# Substitutions in a nanobody against a bacterial transcriptional regulator

The target is a predicted transcriptional regulator from Gammaproteobacteria.

Target sequence: MTTARIGVMPEHMIRRRMLAIAKGAYIPEPGEPKVWYASMKAASAVFSEENMNLLRIIDEKKPETVSELAELTGRAKSNLSVTLKNLEQKSLIRMVAGKGKAKKPVAMFTDVEIVISLAFERRFEALQVA

Starting nanobody, numbered sequentially along the chain: QVQLQESGGGLVQAGGSLRLSCAASGGYSNIILMAWFRQAPGKAREFAAGIIVESGTKDYEDSVKGRFTISRDNAKNTMYLQMNSLKPEDTAVYYCAAHGLVWDEEKGDFEDEIYWGKGTQVTVSS

This is the structural model for those sequences.
């Protein structure tokens, strides 16, 4: 499976959802987006052409090290390390143990569906959190 | 996997201040929100303050607004709650909570996970 459903809705609804889950007052449904952005602008900054191309290369070539990915992309290793850290923070990749002491990137998904849904917004607006 | 350790609780006179800390350690999780909850004797656990990790957006229960300040030190992976102008009704066990996204390889998706600390007692004498 390589497609992620990513949600977009106002920040206060994202906060309501997070708090309700933390309190045990809400259990996400299967297929419900797990990663949410406060705006289309925020989402497009993360799912840029550059970042999506990088995810595709990671998934297709399966580099074993950041140095190998640097060679595949023609990018400086130091710049790539910063980008990978940023992508991991945003849940697009995970850095996992490779062979030996090296860590390797793994793409969490390569395809994205962006969800803007009044039904989800109404659900999260109705959640009883302070 | 993720472990939360609270500290900084204790006994203080009304009008005093305390600073709670919550250090996150252990397993790997993408923590997206950290929060303080509190539970007074005989009452349900309630939200006090929270901070969204990515944006730094803070939220407070109405009863603590202006008196409590939540903050986070990314370098130390530690969250703080500065509690000023404390009142006897603030007496409670304060719990650190974290909302994480954990990759479930079998499902090929993230799962929401909630981690709780063991709590730290705050007692405000009148």
């Amino acid at each position: 499976m390589t497609t992620a459903r990513i949600g977009v809705m106002p920040e206060h609804m994202i906060r309501r959802r997070m708090l309700a889950i933390a309190k045990g007052a809400y259990i996400p449904e299967p297929g419900e987006p797990k990663v949410w952005y406060a705006s289309m602008k925020a989402a497009s900054a993360v799912f840029s052409e550059e970042n999506m191309n990088l995810l595709r290369i990671i998934d297709e070539k399966k580099p074993e090290t950041v140095s190998e990915l640097a060679e595949l992309t023609g990018r400086a290793k130091s710049n790539l390390s910063v980008t990978l850290k940023n992508l991991e923070q945003k849940s697009l990749i995970r850095m996992v143990a490779g062979k030996g002491k090296a860590k390797k990137p793994v793409a969490m998904f390569t395809d994205v569906e962006i969800v803007i849904s009044l039904a989800f917004e109404r659900r999260f607006e109705a959640l009883q959190v302070a | 996997q993720v472990q939360l350790q609270e500290s900084g609780g204790g006994l203080v006179q009304a009008g005093g201040s305390l600073r709670l800390s919550c250090a996150a350690s252990g397993g790997y999780s993408n923590i997206i929100l950290m929060a303080w909850f509190r539970q007074a004797p005989g009452k349900a656990r309630e939200f006090a303050a929270g901070i969204i990790v990515e944006s730094g957006t803070k939220d407070y229960e109405d009863s603590v607004k202006g008196r409590f300040t939540i903050s986070r030190d990314n370098a130390k992976n530690t969250m703080y709650l500065q509690m000023n102008s404390l009142k006897p009704e603030d007496t409670a066990v304060y719990y650190c909570a974290a909302h994480g996204l954990v990759w479930d390889e079998e499902k090929g998706d993230f799962e929401d996970e909630i981690y709780w600390g063991k709590g730290t007692q705050v007692t405000v004498s009148s």

All structures and effects on binding here are computed, and none has been tested experimentally.

Trial 1. In the model, Y28G+N30R+I114V leaves the binder about as sticky as the starting design, which remains the current lead. In CDR1, Arg30 keeps asparagine's hydrogen bond to target Ser91 and also lies against Lys90, while Gly28 gives up a faint contact with target Glu88. In CDR3, Val114 covers target Ile21 and Ala22 as isoleucine did. Elsewhere, binder Asp112 gains a salt bridge and His99 loses a hydrogen bond, so gains and losses may cancel.

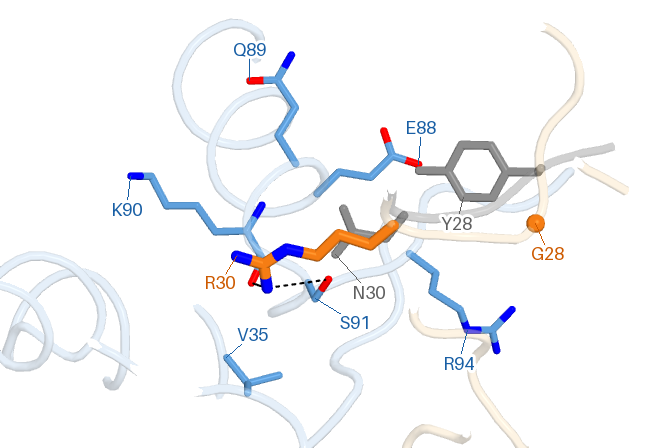
N30R and Y28G near target Glu88, Lys90 and Ser91, with old side chains gray, new ones orange and target residues blue. Here and below, any dashes link polar atoms that lie close in one sampled model; the text goes by what most predictions agree on, which may be fewer bonds.

Trial 2. Introducing N30R+I32L+I114V increases predicted affinity, and this variant becomes the current lead. Arg30 again meets target Lys90 and Ser91, now also hydrogen-bonding to the Lys90 backbone. Leu32 takes over isoleucine's contact with target Met18, Val114 keeps its packing, and binder Asp112 pairs with target Lys34. The advantage over trial 1 could come from adding Leu32 or from keeping Tyr28.

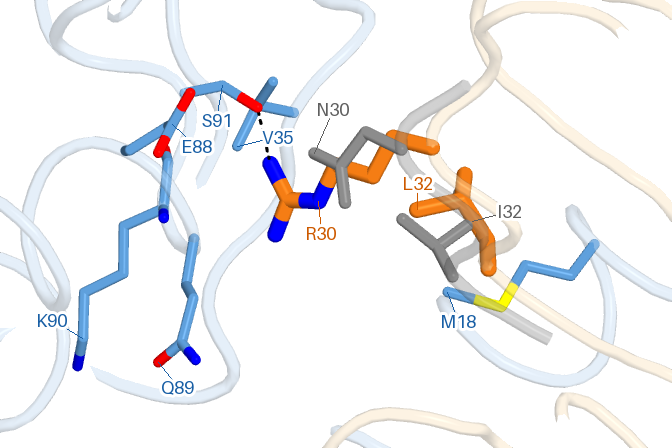
N30R and I32L beside target Met18, Lys90 and Ser91.

Trial 3. By the model's reckoning, R30W+T57K+W103E binds far more weakly than the current lead. The complex cannot be placed reliably, so only the old contacts offer clues. The binder loses the arginine that bonded to target Lys90 and Ser91 and the tryptophan that covered Arg94 and Met108. Its Lys57 would also bring positive charge near target Arg15.

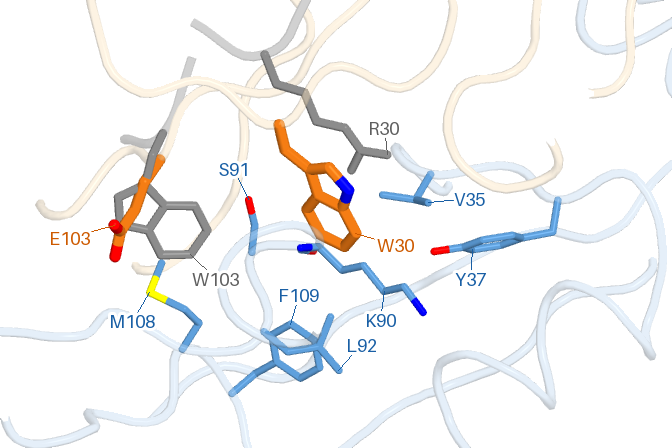
R30W and W103E with target Lys90, Ser91, Met108 and Phe109.

Trial 4. F110Y+E111S compromises computed affinity. Binder Phe110 made a backbone hydrogen bond to target Lys34 and nestled among Lys34, Ser91 and Met108, whereas Tyr110 rests on target Ser91 and Phe109. Ser111 drops glutamate's light contact with that same lysine, suggesting that CDR3 has loosened its hold there.

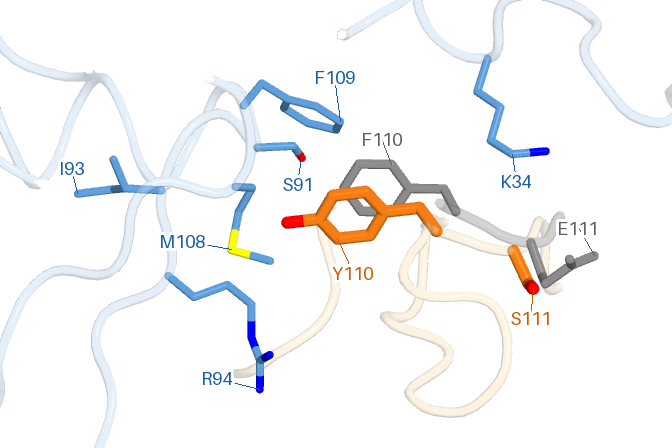
F110Y and E111S near target Lys34, Ser91, Met108 and Phe109.

Trial 5. R30K+D59Q+D112P makes the modeled binder neither more nor less sticky, and the current lead stays. Lys30 lacks arginine's hydrogen bonds and only grazes target Gln89, Gln59 remains marginal, and Pro112 abandons aspartate's contacts with target Ile21, Pro28 and Lys34. These losses do not explain the even result, though the binder adopts a different pose that may compensate.

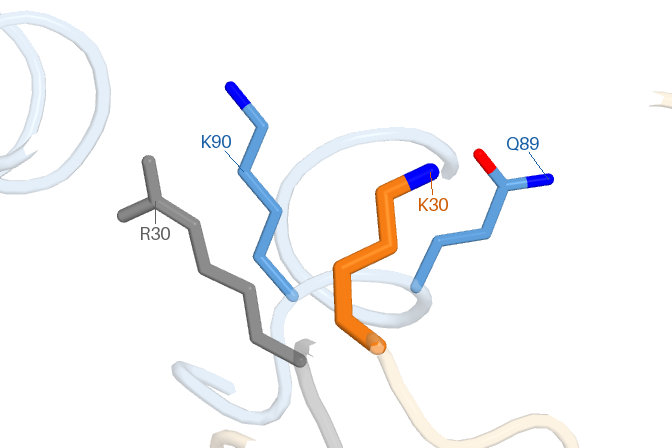
R30K near target Gln89 and Lys90, with the old binder superimposed on the new pose.

Trial 6. Introducing L101A+W103R+E111W sharply decreases predicted affinity. No dependable arrangement of the complex emerges. Ala101 shortens a side chain that leaned on target Lys34, Trp111 adds bulk near that lysine, and Arg103 puts positive charge where a ring lay against target Arg94 and Met108. Both trials replacing binder Trp103 with a charged residue fare badly, although neither isolates it.

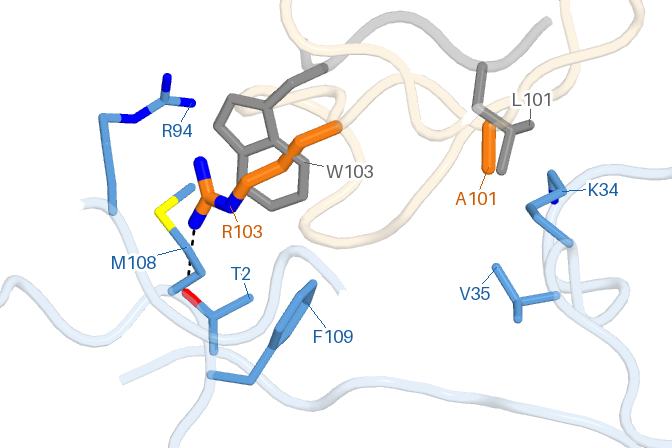
W103R and L101A with target Lys34, Arg94 and Met108.

Trial 7. The T57E+L101W+V114L variant is predicted to be a much weaker binder than the current lead. Binder Thr57 lay against target Arg15, but Glu57 sits close to target Glu11, where repulsion is likely. The larger Trp101 shifts from target Lys34 to Val35 and Ser91, and Leu114 keeps target Ala22 but loses Ile21. Any of the three could contribute.

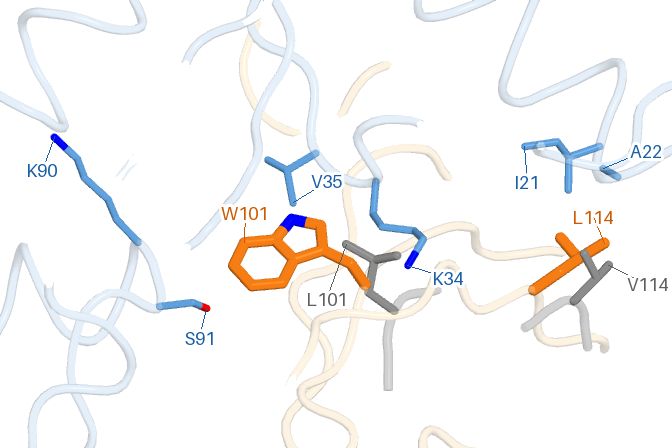
L101W and V114L with target Ile21, Ala22, Lys34, Val35 and Ser91.

Trial 8. With D59G+W103Y, computed affinity is reduced. Gly59 gives up only light contacts with target Arg15 and Leu19, and Tyr103 still meets target Arg94 and Met108. Binder Asp112 also slips off target Ile21. A smaller ring or a more flexible CDR2 might be responsible, but the contacts do not settle it.

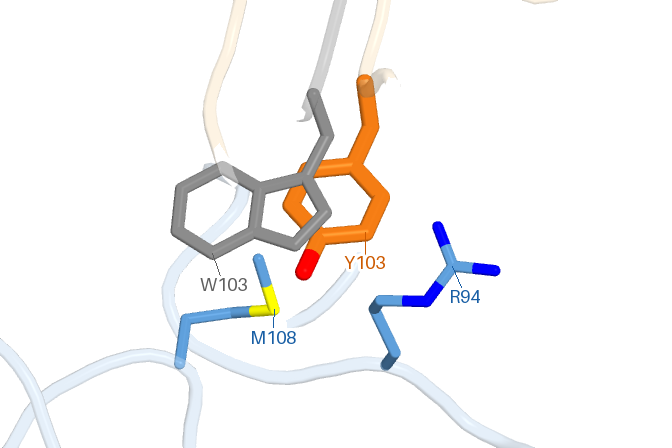
W103Y beside target Arg94 and Met108.

Trial 9. E106D leaves predicted stickiness about the same and is not kept. Neither acid at this CDR3 position holds a lasting contact with the target, so shortening the side chain presumably matters little.

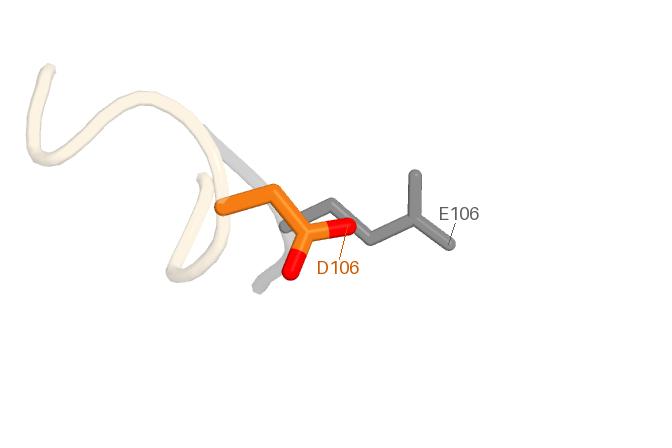
E106D, with no target residue near enough to be drawn.

Trial 10. Introducing R30N+S55N+E105H decreases predicted affinity. Asn30 retains the hydrogen bond to target Ser91 but no longer reaches Lys90, and His105 loses glutamate's salt bridge to target Arg94. Binder position 55 only brushes target Glu11 either way. The losses apparently outweigh a new salt bridge from binder Glu111 to target Lys34.

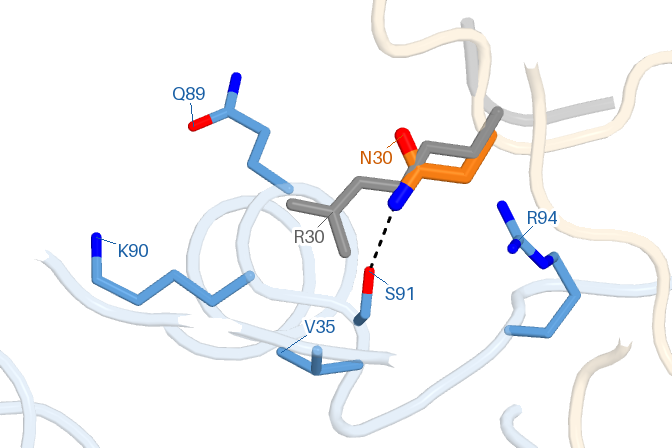
R30N beside target Gln89, Lys90 and Ser91.

Trial 11. By the model's reckoning, F110Y alone makes a stronger binder, which becomes the current lead. Tyr110 stays against target Lys34 and Ser91, exchanges Met108 for Phe109, and hydrogen-bonds to the Ser91 backbone in place of the old bond to Lys34. Binder Trp103 also reaches target Phe109, and Glu111 forms a salt bridge with target Lys34. Trial 4 differs only by E111S, which implicates that substitution in the earlier loss, plausibly because serine cannot make this bridge.

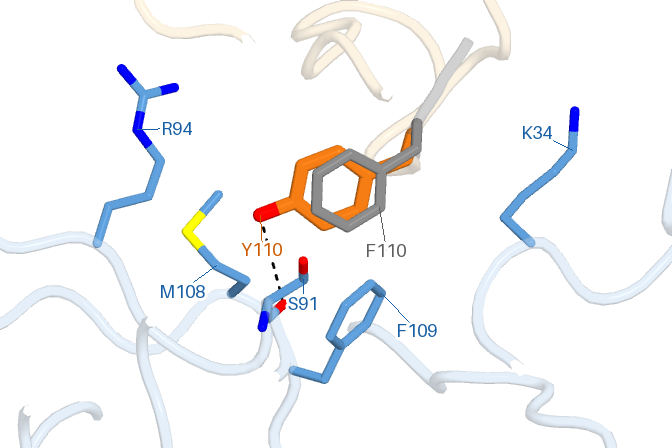
F110Y among target Lys34, Ser91, Met108 and Phe109.

Trial 12. L33D+E54S+Y110N severely compromises computed affinity. Without a trustworthy pose, the new contacts are unknown. Asp33 puts a charge where leucine met the hydrophobic target residues Met18 and Leu19, Ser54 removes the acid that paired with target Lys90, and Asn110 removes a well-packed ring. Each is plausibly costly.

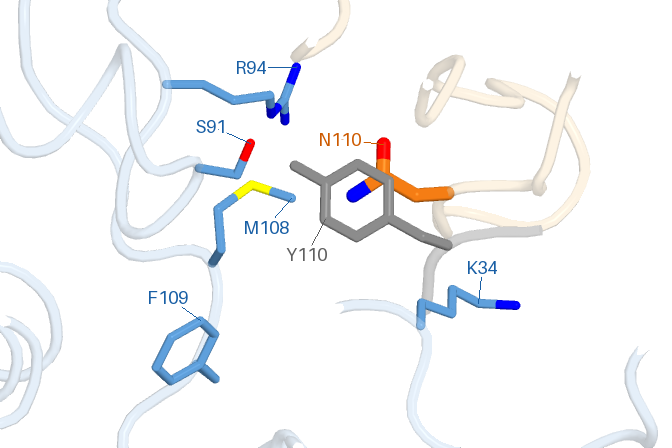
Y110N with target Lys34, Ser91 and Phe109.

Trial 13. Y28D+S29A+I52T renders the binder stickier in the model, and all three pass into the current lead. Asp28 turns a glancing contact with target Arg94 into a salt bridge. Ala29, like serine, has no steady partner, and Thr52 keeps isoleucine's packing against target Arg15 and Met18. Binder Ser55 gains a hydrogen bond to target Glu11, and Tyr110 reaches target Val35. The new charge pair is an attractive explanation, but it is not tested alone.

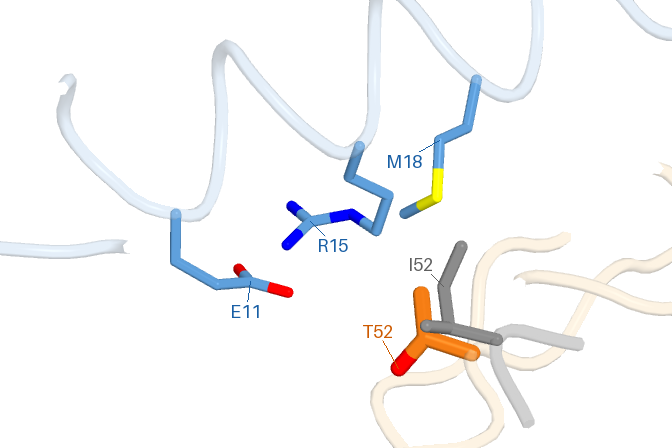
I52T beside target Glu11, Arg15 and Met18.

Trial 14. Introducing R30I+G108T+Y110S lowers predicted affinity. Ile30 still lies against target Glu88 and Gln89 but cannot make arginine's hydrogen bond to the Glu88 backbone, and Thr108 stays peripheral. Ser110 merely skims target Lys34 and Met108, probably underfilling the space tyrosine occupied. The salt bridges from binder Asp28 to target Arg94 and from binder Asp112 to target Arg17 also disappear.

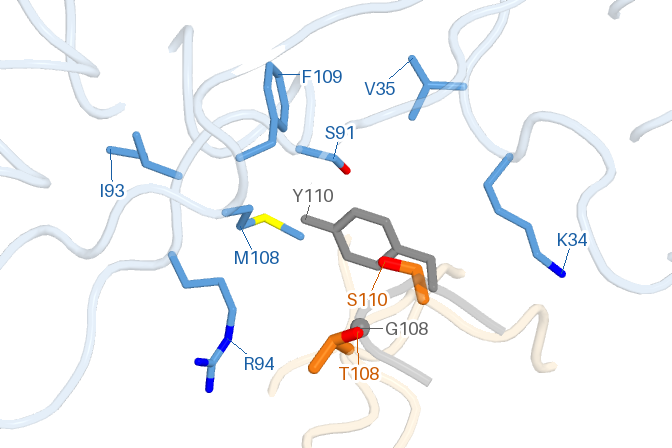
Y110S and G108T near target Lys34, Ser91, Met108 and Phe109.

Trial 15. The H99R+V114M variant is predicted to bind far more weakly than the current lead. Binder His99 fitted against target Met18 and Ile21 and hydrogen-bonded to the Met18 backbone, whereas arginine keeps only the Ile21 contact. Met114 touches target Ala22 but loses Ile21. This face of the target helix seems to suit compact side chains better than long, flexible ones.

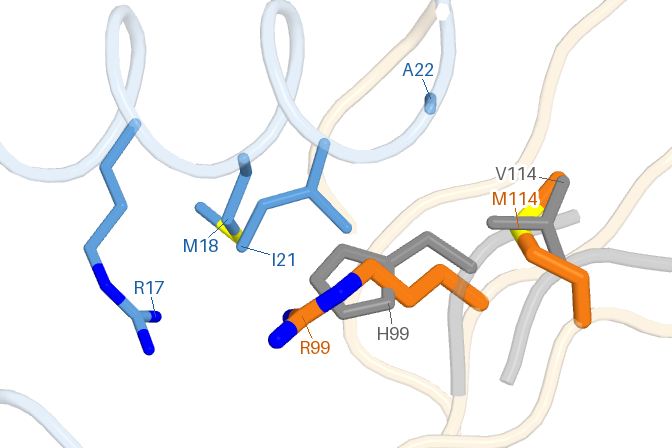
H99R and V114M with target Arg17, Met18, Ile21 and Ala22.

Trial 16. With D59S+V114L, computed affinity is greatly reduced. In the current lead, Asp59 forms a salt bridge with target Arg15 and rests on Leu19, and serine hardly reaches either. Leu114 still contacts target Ile21 and Ala22, but binder Asp28 loses its salt bridge and Ser55 its hydrogen bond. The missing charge may be to blame, or leucine's different shape may disturb the fit.

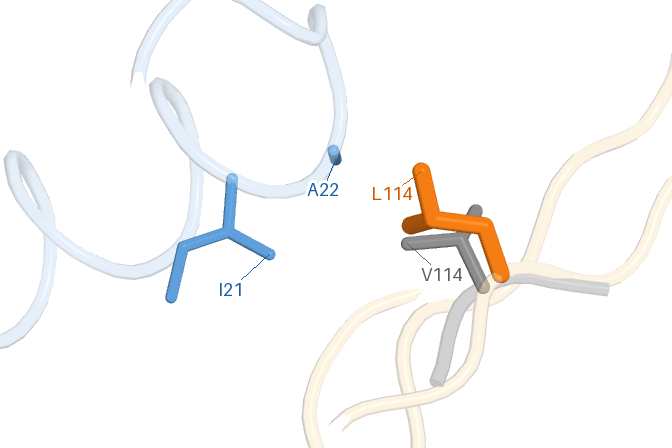
V114L beside target Ile21 and Ala22.

Trial 17. E105D makes no appreciable difference to modeled stickiness, so the current lead keeps Glu105. Neither acid engages the target steadily in this comparison. Binder Tyr110 gains a backbone hydrogen bond to target Lys34, with no evident benefit.

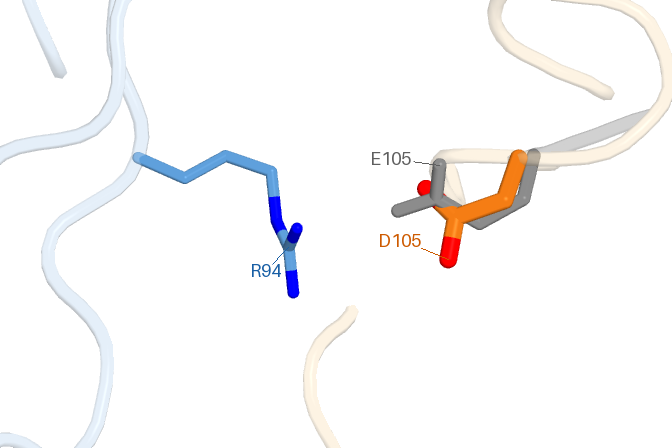
E105D near target Arg94.

Trial 18. Introducing G100A+Y110L increases predicted affinity, and both substitutions are kept. Leu110 gives up tyrosine's contacts with target Val35 and Ser91, sits against Lys34, Met108 and Phe109, and makes a backbone hydrogen bond to Lys34. This largely nonpolar surface evidently does not require an aromatic partner. Ala100, like glycine, makes no lasting target contact but might stiffen CDR3, so the credit cannot be assigned to either substitution.

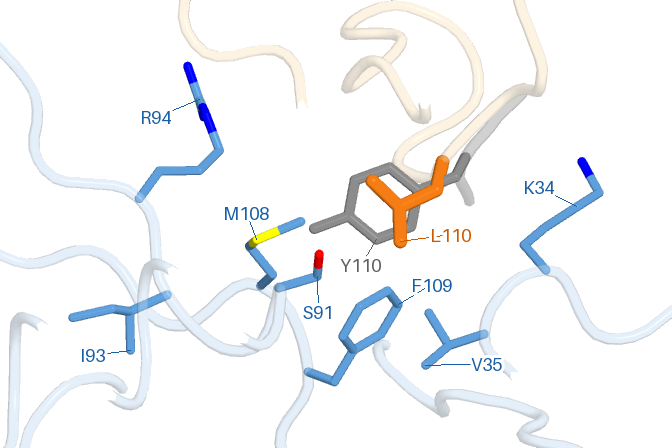
Y110L among target Lys34, Ser91, Met108 and Phe109.

The best design is that of trial 18. It carries Y28D+S29A+N30R+I32L+I52T+G100A+F110L+I114V, has a confidently modeled interface, and is predicted to bind far better than the starting nanobody.

Final sequence: QVQLQESGGGLVQAGGSLRLSCAASGGDARILLMAWFRQAPGKAREFAAGITVESGTKDYEDSVKGRFTISRDNAKNTMYLQMNSLKPEDTAVYYCAAHALVWDEEKGDLEDEVYWGKGTQVTVSS

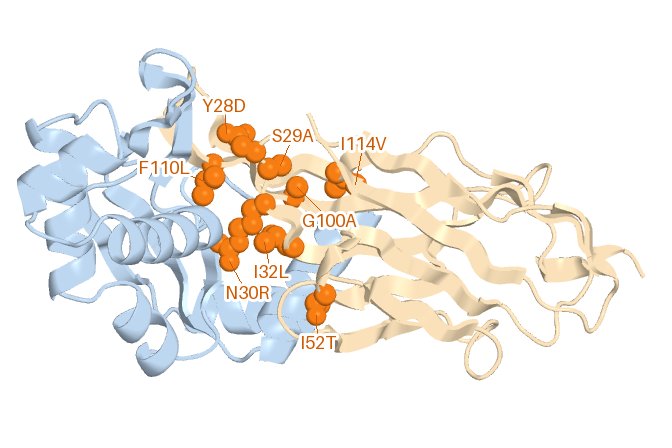
The whole final complex, with the target pale blue, the binder pale orange and side chains that differ from the start as orange spheres.

The predictions favor a binder that covers two largely hydrophobic areas of the target. The first is the helix bearing Met18, Leu19, Ile21 and Ala22, met by binder Leu32, Leu33, framework Phe47, Thr52, His99 and Val114. Histidine at 99 supplies both packing and a hydrogen bond. Position 114 appears to prefer beta-branched valine or isoleucine, since every variant with leucine or methionine fares much worse, though always alongside other substitutions. The second area spans target Met108, Phe109 and the aliphatic part of Lys34. Here the models favor binder Leu101, Trp103 and a substantial hydrophobic side chain at 110, where tyrosine improves on phenylalanine and leucine does best in company with Ala100.

Around these areas, the predictions favor acids facing the target's basic residues: binder Asp59 toward Arg15, Glu111 toward Lys34, Asp112 toward Arg17, and Asp28 or Glu105 toward Arg94. These pairs come and go between models, and in the final one it is Glu105 that holds Arg94. Binder Arg30 adds hydrogen bonding to the target stretch from Glu88 to Ser91.

The changes to avoid, judging mostly from combined substitutions, are charged residues at binder positions 33, 57 and 103, small polar residues at 110, arginine at 99, and serine in place of the acids at 59 and 111. Shortening the glutamate at 105 or 106 brings no predicted gain.